# A nanobody against a bacterial helix-turn-helix transcriptional regulator

Target, a bacterial helix-turn-helix transcriptional regulator: MNTKILRDLFIGFIRIHILFHANQESVFGSALMIELARHGYNVGPGTLYPILHGLEKDGLLLSKTRVVNGKRRRCYEITGYGKDLLDKARQQAKELIEEIDEENRNVNEKEY

Starting nanobody, numbered sequentially along the chain: EVQLVESGGGLVQAGGSLRLSCVASGIPVDLLYLAWYRQPPGNERDWVATIEGDKKHYADSVKGRFTVSRDNAKNTLYLQMNSLEPEDTATYYCWDEQRHIWGQGTLVTVSS

Predicted structure:
Amino acid sequence: MNTKILRDLFIGFIRIHILFHANQESVFGSALMIELARHGYNVGPGTLYPILHGLEKDGLLLSKTRVVNGKRRRCYEITGYGKDLLDKARQQAKELIEEIDEENRNVNEKEY
Amino acid sequence: EVQLVESGGGLVQAGGSLRLSCVASGIPVDLLYLAWYRQPPGNERDWVATIEGDKKHYADSVKGRFTVSRDNAKNTLYLQMNSLEPEDTATYYCWDEQRHIWGQGTLVTVSS
Repeated sequence: MNTKILRDLFIGFIRIHILFHANQESVFGSALMIELARHGYNVGPGTLYPILHGLEKDGLLLSKTRVVNGKRRRCYEITGYGKDLLDKARQQAKELIEEIDEENRNVNEKEY
Repeated sequence: EVQLVESGGGLVQAGGSLRLSCVASGIPVDLLYLAWYRQPPGNERDWVATIEGDKKHYADSVKGRFTVSRDNAKNTLYLQMNSLEPEDTATYYCWDEQRHIWGQGTLVTVSS
């Protein structure tokens, strides 16, 4: 089993989740870890913060320091470029799921 | 406070060129994270291009035809639009990603 391929796939899904949540509201690292865990992605700071840094470096997120519940936090929000990428990712995911569902339906219909 | 003023819009024939300007005030343009958006008649505003430092990003519909740039001496962001198509007809806006500030917009009409 190629663990690099599996890790790359999960990192891709995690990026989409991050963009989605940053599109809904300004988010910070510890809140994102909790939210990702609800979706089955158990990531620690050593994995999450490099992903956030990369997304910001690529121009998909911007960060600002804000006070949240009395604490200074680095909060992330989505950019126009980030929203465009999220929309493309959503469209590609929808196409993939529809193709898989169509193939499964065709296999079931051919069953004798 | 940052203010953004767009200019350079007008009527142009398909295949023609136009250069839009966005003059920033309040903060040097090279310290701003600026983007171009456009709003076609009856539609939502769509992201067009972003410039961050030396990195430039474009929507797929304008890649190869539009170029974003800035002139720090004039504190101005530019959008060079070549090979214009009727589908490029829109009000074009300058946007400050960090401060969430819009300019007033400049209308571009591309006739066939």

All structures and binding effects here are predicted from modelled interfaces, not measured.

## The target loop at Gly59

Relative to the starting design, the nanobody substitutions Tyr33→Trp/His57→Tyr are predicted to disfavor complex formation. Tyr33, in CDR1, hydrogen-bonds to the backbone of target Gly59 and packs on target Leu62, while His57, in CDR2, rests against target Tyr81. The variant has no reliable pose. Both new rings are larger and may crowd the interface, but neither can be blamed alone.

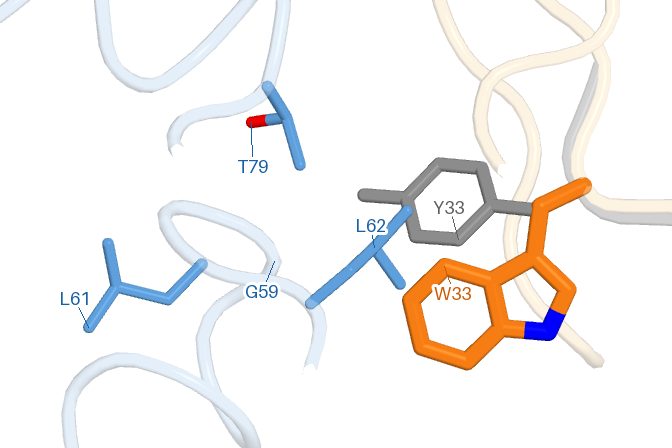
Tyr33→Trp laid onto the earlier pose near target Gly59, Leu61, Leu62 and Thr79, with the old side chain gray, the new one orange and target residues blue. The close-ups each come from a single predicted structure, whose polar contacts are dashed; only those that persist from model to model count as bonds in the text.

The next step evaluates Tyr33→Asp, which hurts predicted binding. The model cannot place this variant with confidence. A short, charged side chain is probably a poor replacement for a ring lying against the hydrophobic target Leu62.

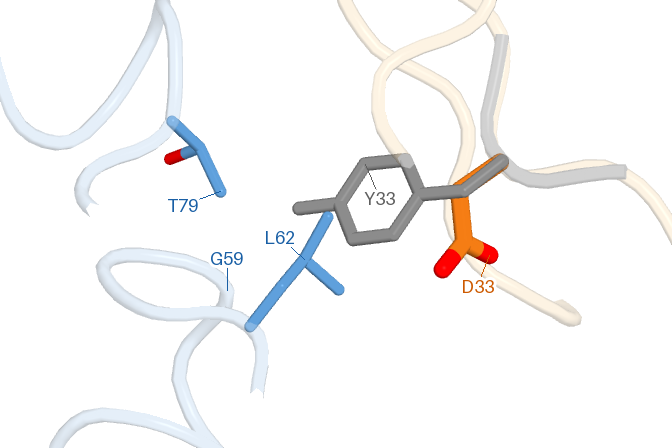
Tyr33→Asp laid onto the earlier pose near target Gly59, Leu62 and Thr79.

## The helix start at target Gly80

With Glu97→Gly, computed binding goes down. Glu97, in CDR3, packs on target Thr79 and hydrogen-bonds to the backbone of target Gly80, where a helix begins. Exposed backbone NH groups at a helix start are natural partners for a carboxylate. Glycine has no side chain to offer, which may be why the pose becomes uncertain.

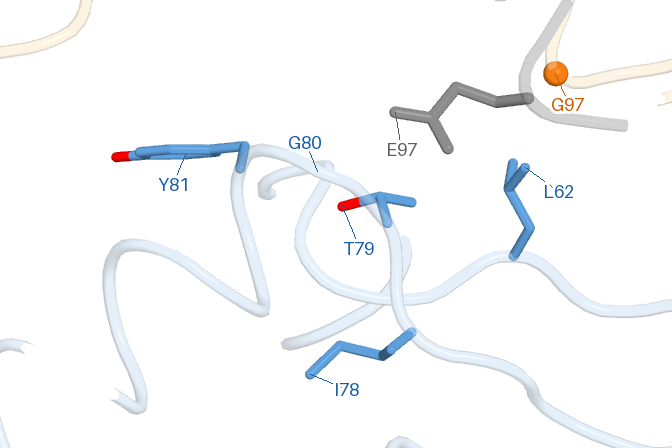
Glu97→Gly laid onto the earlier pose near target Thr79, Gly80 and Tyr81.

In the modelled complex, the Glu97→Asp variant binds less favorably than the starting design. It also lacks a dependable pose. Aspartate keeps the charge but is one methylene shorter, suggesting that the distance to target Gly80 matters.

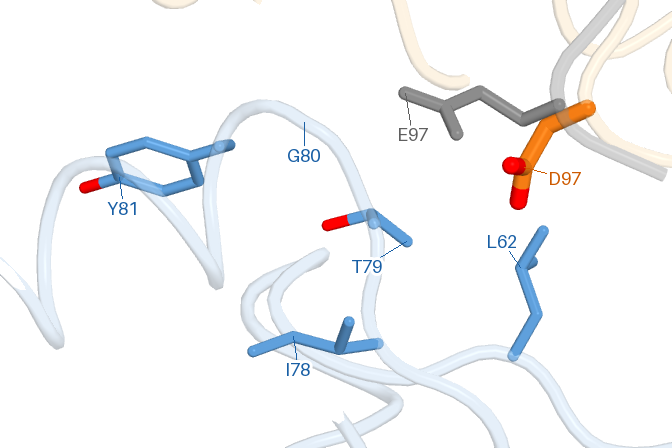
Glu97→Asp laid onto the earlier pose near target Thr79, Gly80 and Tyr81.

## CDR2 and the helix at target Glu56

Lys55→Leu makes predicted binding fall. Lys55, in CDR2, donates a hydrogen bond to the backbone of target Lys57, which a leucine side chain cannot do. That loss may matter in this setting, though the variant's placement is too uncertain to say. The starting design remains the best so far.

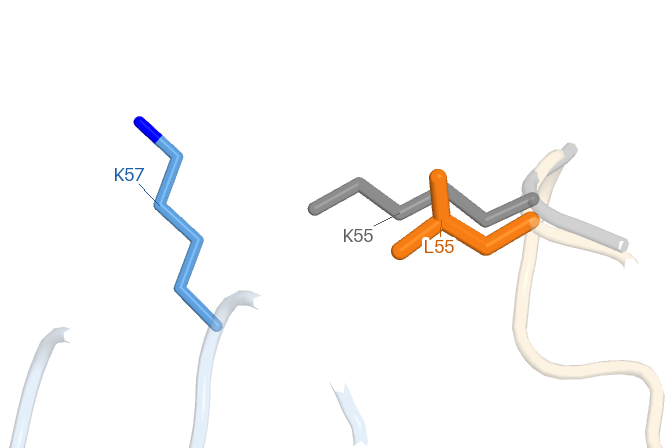
Lys55→Leu beside target Lys57.

With the starting design as the baseline, Glu52→Lys raises predicted affinity. In CDR2, Glu52 only grazes target Glu56 and Gly59, and the lysine only grazes Glu56, so direct contacts explain little. A plausible reason is electrostatic: a negative charge near the acidic target residue becomes positive. Lys52 is carried forward.

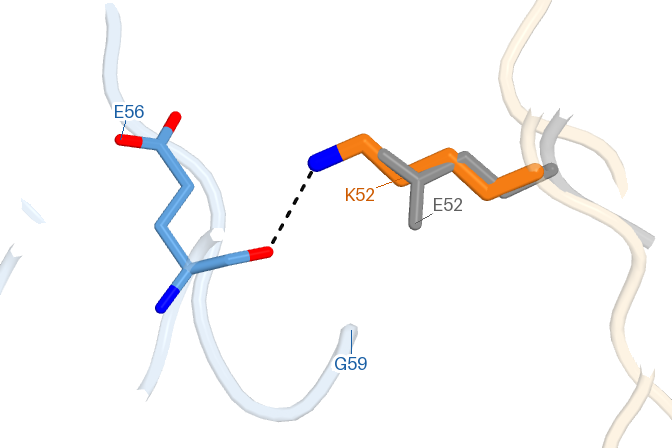
Glu52→Lys near target Glu56 and Gly59.

## CDR3 and the target's strands

Relative to the best design so far, Gln98→Ile seems to leave predicted complex formation about the same. Gln98 packs on target Leu62 and uses its backbone to hydrogen-bond to target Lys64. Isoleucine keeps that bond but loses the packing, which apparently contributes little. The design retains Gln98.

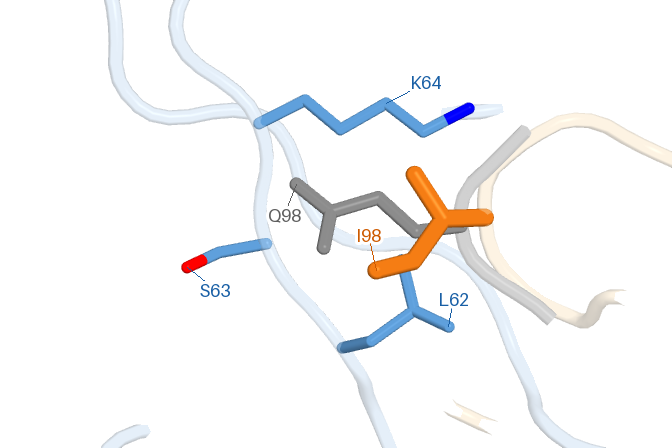
Gln98→Ile beside target Leu62, Ser63 and Lys64.

Glu97→Asp is evaluated again, now alongside Lys52, and badly hurts computed binding. The contacts of Glu97 with target Thr79 and Gly80 give way to an unresolved pose. The gain in CDR2 evidently does not make up for the shorter side chain.

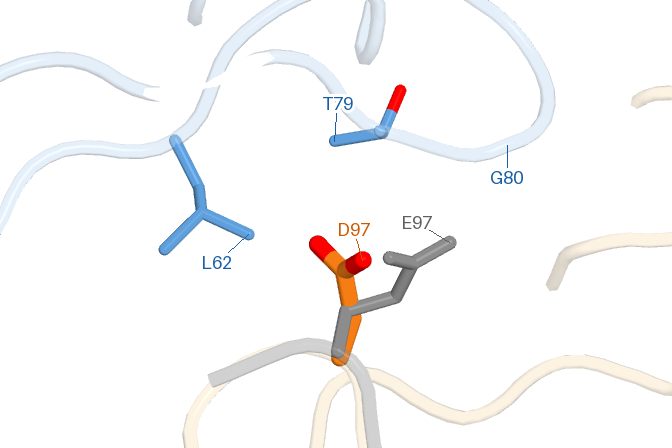
Glu97→Asp laid onto the earlier pose near target Leu62, Thr79 and Gly80.

For His100→Gly, predicted binding drops sharply. In the best design so far, His100 of CDR3 hydrogen-bonds to Glu77 on a target strand. Glycine removes the donor and may also loosen the loop; either could explain why no convincing pose emerges.

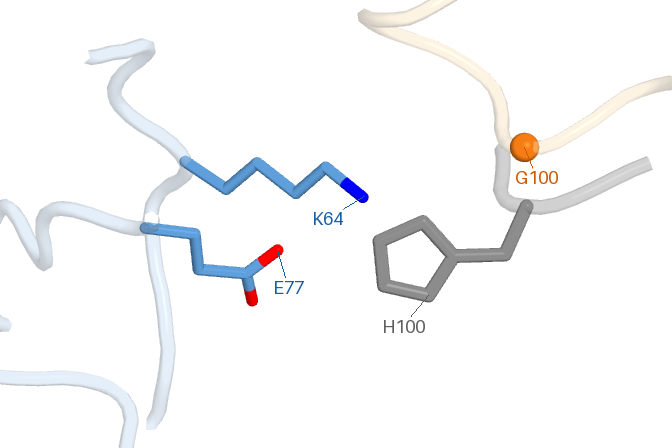
His100→Gly near target Lys64 and Glu77.

In the models, the Gln98→Tyr variant binds more favorably than the best design so far. The backbone hydrogen bond to target Lys64 persists, and the side chain trades packing on target Leu62 for packing on Lys64. An aromatic face suits the long aliphatic stem of a lysine, and this contact, which isoleucine does not make, probably accounts for the gain. Tyr98 joins Lys52 in the design.

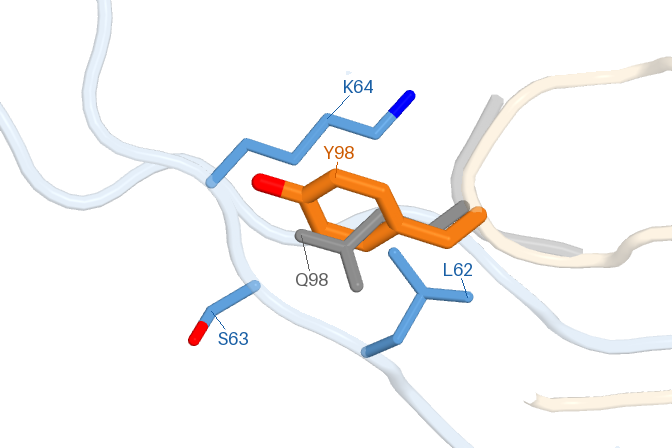
Gln98→Tyr beside target Leu62, Ser63 and Lys64.

## CDR1 and CDR2 around target Asp58 and Gly59

Under Tyr33→Lys/Lys55→Gly, expected binding falls steeply. Tyr33 at this stage packs on target Thr79 as well as Leu62 and bonds to the Gly59 backbone, while Lys55 bonds to the backbone of target Lys57. The variant has no trustworthy pose. It puts a charge on a largely nonpolar patch and removes a neighboring side chain, and these effects cannot be separated.

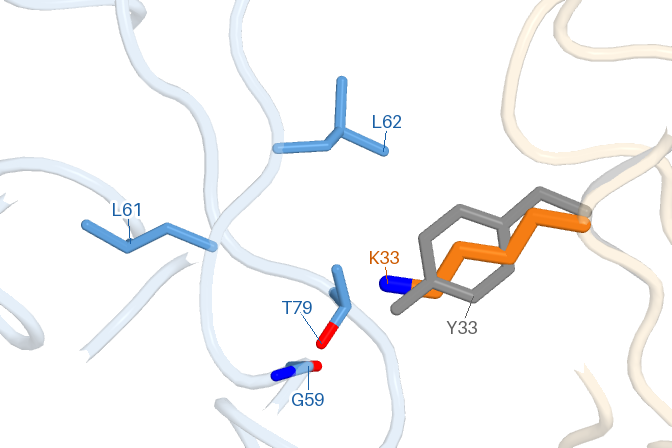
Tyr33→Lys laid onto the earlier pose near target Gly59, Leu61, Leu62 and Thr79.

With the best design so far as the baseline, Tyr33→Leu keeps predicted affinity roughly level. Leucine loses the hydrogen bond to target Gly59 and only brushes target Leu62 and Thr79. The bond from nanobody Lys55 to target Lys57 also disappears. The contacts do not explain the tie, but it suggests that neither bond is essential here. Tyr33 stays.

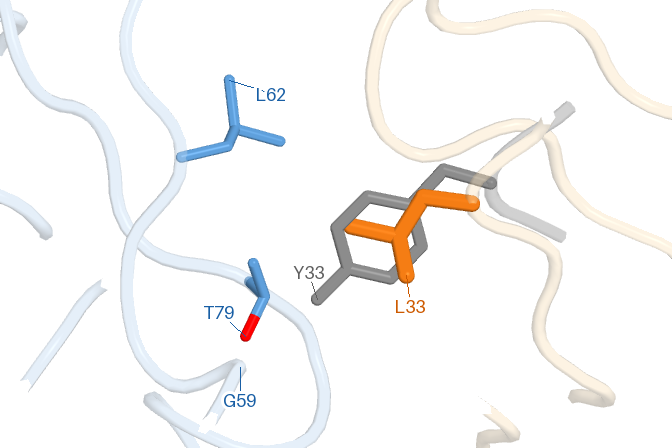
Tyr33→Leu near target Gly59, Leu62 and Thr79.

Relative to the best design so far, Tyr33→Phe/Lys55→Leu is predicted to favor complex formation. Phe33 gives up the hydrogen bond to target Gly59 and instead packs on it, still covering target Leu62 and Thr79. Leu55 exchanges the bond to target Lys57 for packing on target Asp58. Both are carried forward, perhaps benefiting from a broader nonpolar contact. Neither can take the credit: Phe33 is never tested alone, and Leu55 alone fares worse in the starting design.

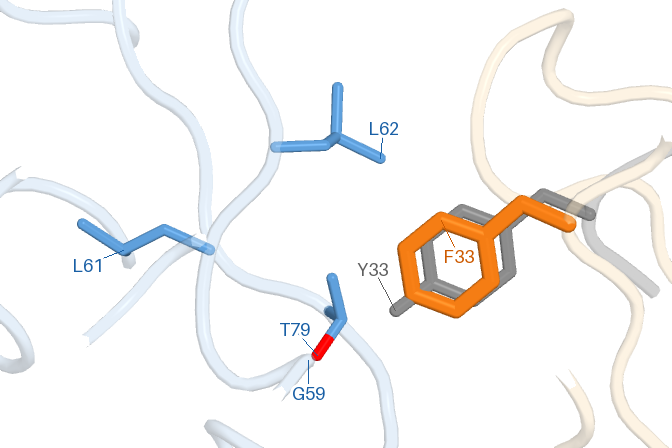
Tyr33→Phe near target Gly59, Leu61, Leu62 and Thr79.

## The surface from target Leu62 to Gly80

Evaluated with Tyr98, Phe33 and Leu55 also in place, Glu97→Asp severely hurts predicted binding. Glutamate still packs on target Thr79 and bonds to the Gly80 backbone, whereas the aspartate variant cannot be positioned reliably. The same direction in three backgrounds strengthens the inference that side-chain length matters.

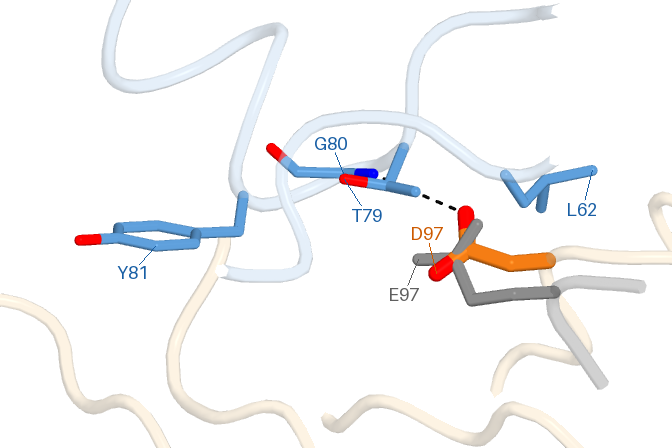
Glu97→Asp near target Leu62, Thr79, Gly80 and Tyr81.

With Glu97→Ile, computed binding goes far down. Isoleucine could in principle pack on target Thr79, but its side chain cannot accept a hydrogen bond from target Gly80. The model finds no firm pose, so nonpolar bulk alone seems insufficient.

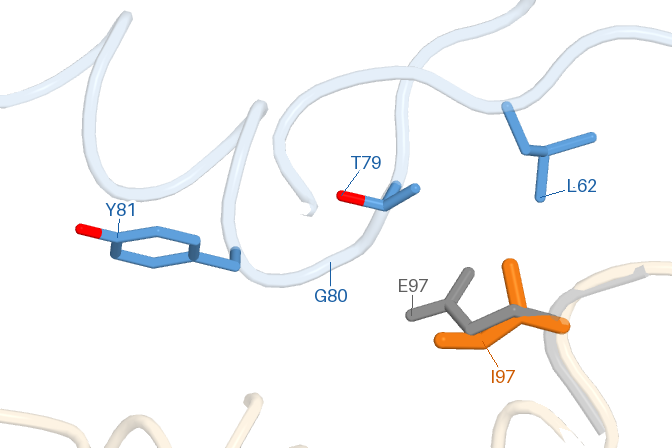
Glu97→Ile laid onto the earlier pose near target Leu62, Thr79, Gly80 and Tyr81.

In the predicted complex, the Tyr98→Lys variant binds less favorably than the best design so far. The backbone hydrogen bond to target Lys64 survives, but the packing on that residue is gone. Placing one positive charge near another may add to the cost. Tyr98 is retained.

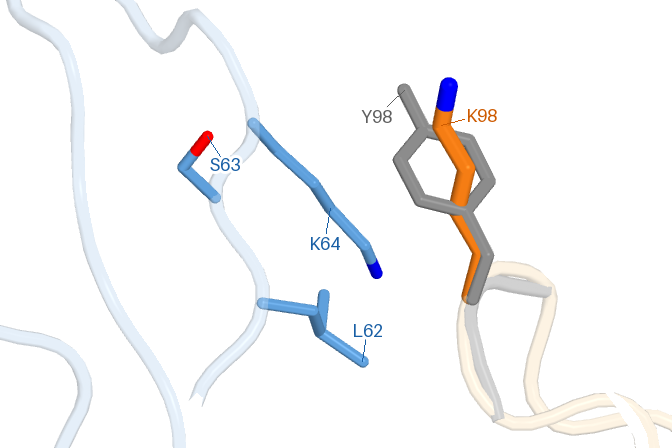
Tyr98→Lys beside target Leu62, Ser63 and Lys64.

Glu97→Arg sends predicted binding down by a large margin, and no clear pose replaces the contacts with target Thr79 and Gly80. Arginine is long enough, but it is a positively charged donor where the helix start probably calls for an acceptor.

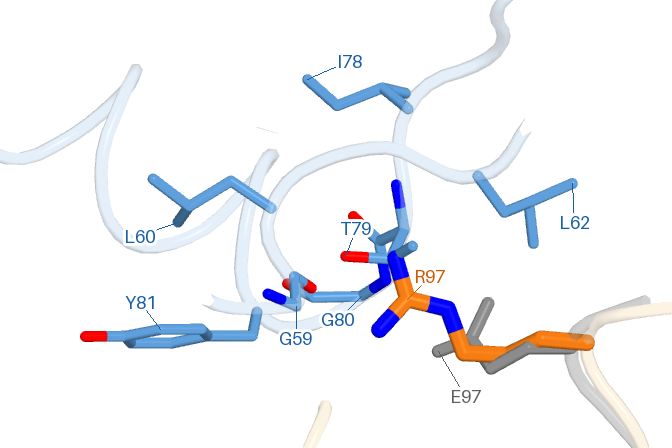
Glu97→Arg laid onto the earlier pose near target Leu62, Thr79, Gly80 and Tyr81.

With the best design so far as the baseline, Phe33→Ile/His100→Arg lowers predicted affinity. Arg100 turns the hydrogen bond with target Glu77 into a salt bridge, while Ile33 makes no lasting contact in place of the ring's packing on target Gly59, Leu62 and Thr79. The lost packing may outweigh the new ion pair, but the arginine's own effect is unknown. Neither substitution is kept.

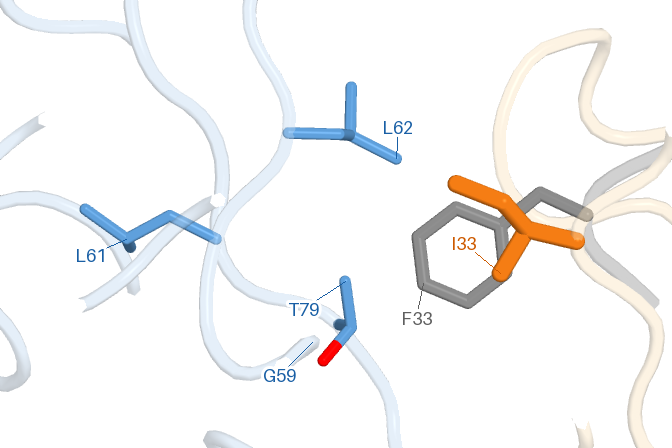
Phe33→Ile near target Gly59, Leu61, Leu62 and Thr79.

## The whole interface

The best design overall carries Tyr33→Phe/Glu52→Lys/Lys55→Leu/Gln98→Tyr. It is predicted to bind far better than the starting nanobody, with moderate confidence in its modelled interface.

Final nanobody: EVQLVESGGGLVQAGGSLRLSCVASGIPVDLLFLAWYRQPPGNERDWVATIKGDLKHYADSVKGRFTVSRDNAKNTLYLQMNSLEPEDTATYYCWDEYRHIWGQGTLVTVSS

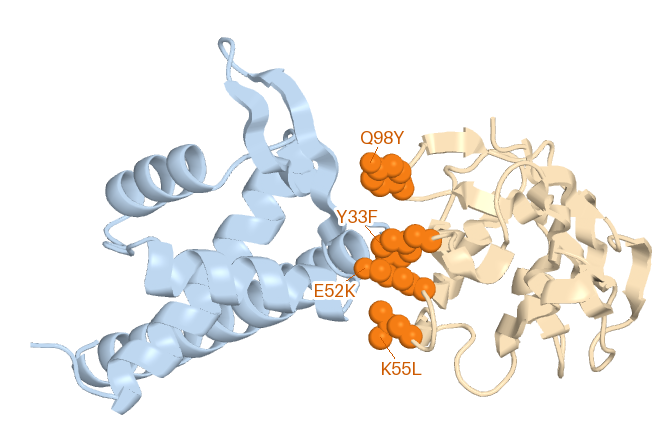
The final complex, with the target pale blue, the nanobody pale orange and the side chains that differ from the start as orange spheres.

In CDR3, the predictions favor glutamate at position 97, packing on target Thr79 and bonding to the Gly80 backbone. They also favor tyrosine at 98, lying along target Lys64, and a donor such as histidine at 100, facing target Glu77.

In CDR1 and CDR2, they favor an uncharged side chain at position 33, with the best result from phenylalanine over target Gly59, Leu62 and Thr79, paired with Leu55 against target Asp58. At 52 they prefer lysine to glutamate, and in the final model it hydrogen-bonds to the backbone of target Glu56.

The rest of the modelled interface is not tested position by position. Nanobody His57 packs on and hydrogen-bonds to target Tyr81, and framework Trp47 covers target Gly80, Tyr81 and Asp84. Framework Asp60 forms a salt bridge with target Lys88, although the like charge of nanobody Lys63 lies close by.

The predictions argue against charge at position 33, lysine at 98, glycine at 100 and, most consistently, any shorter, nonpolar or positively charged replacement for Glu97.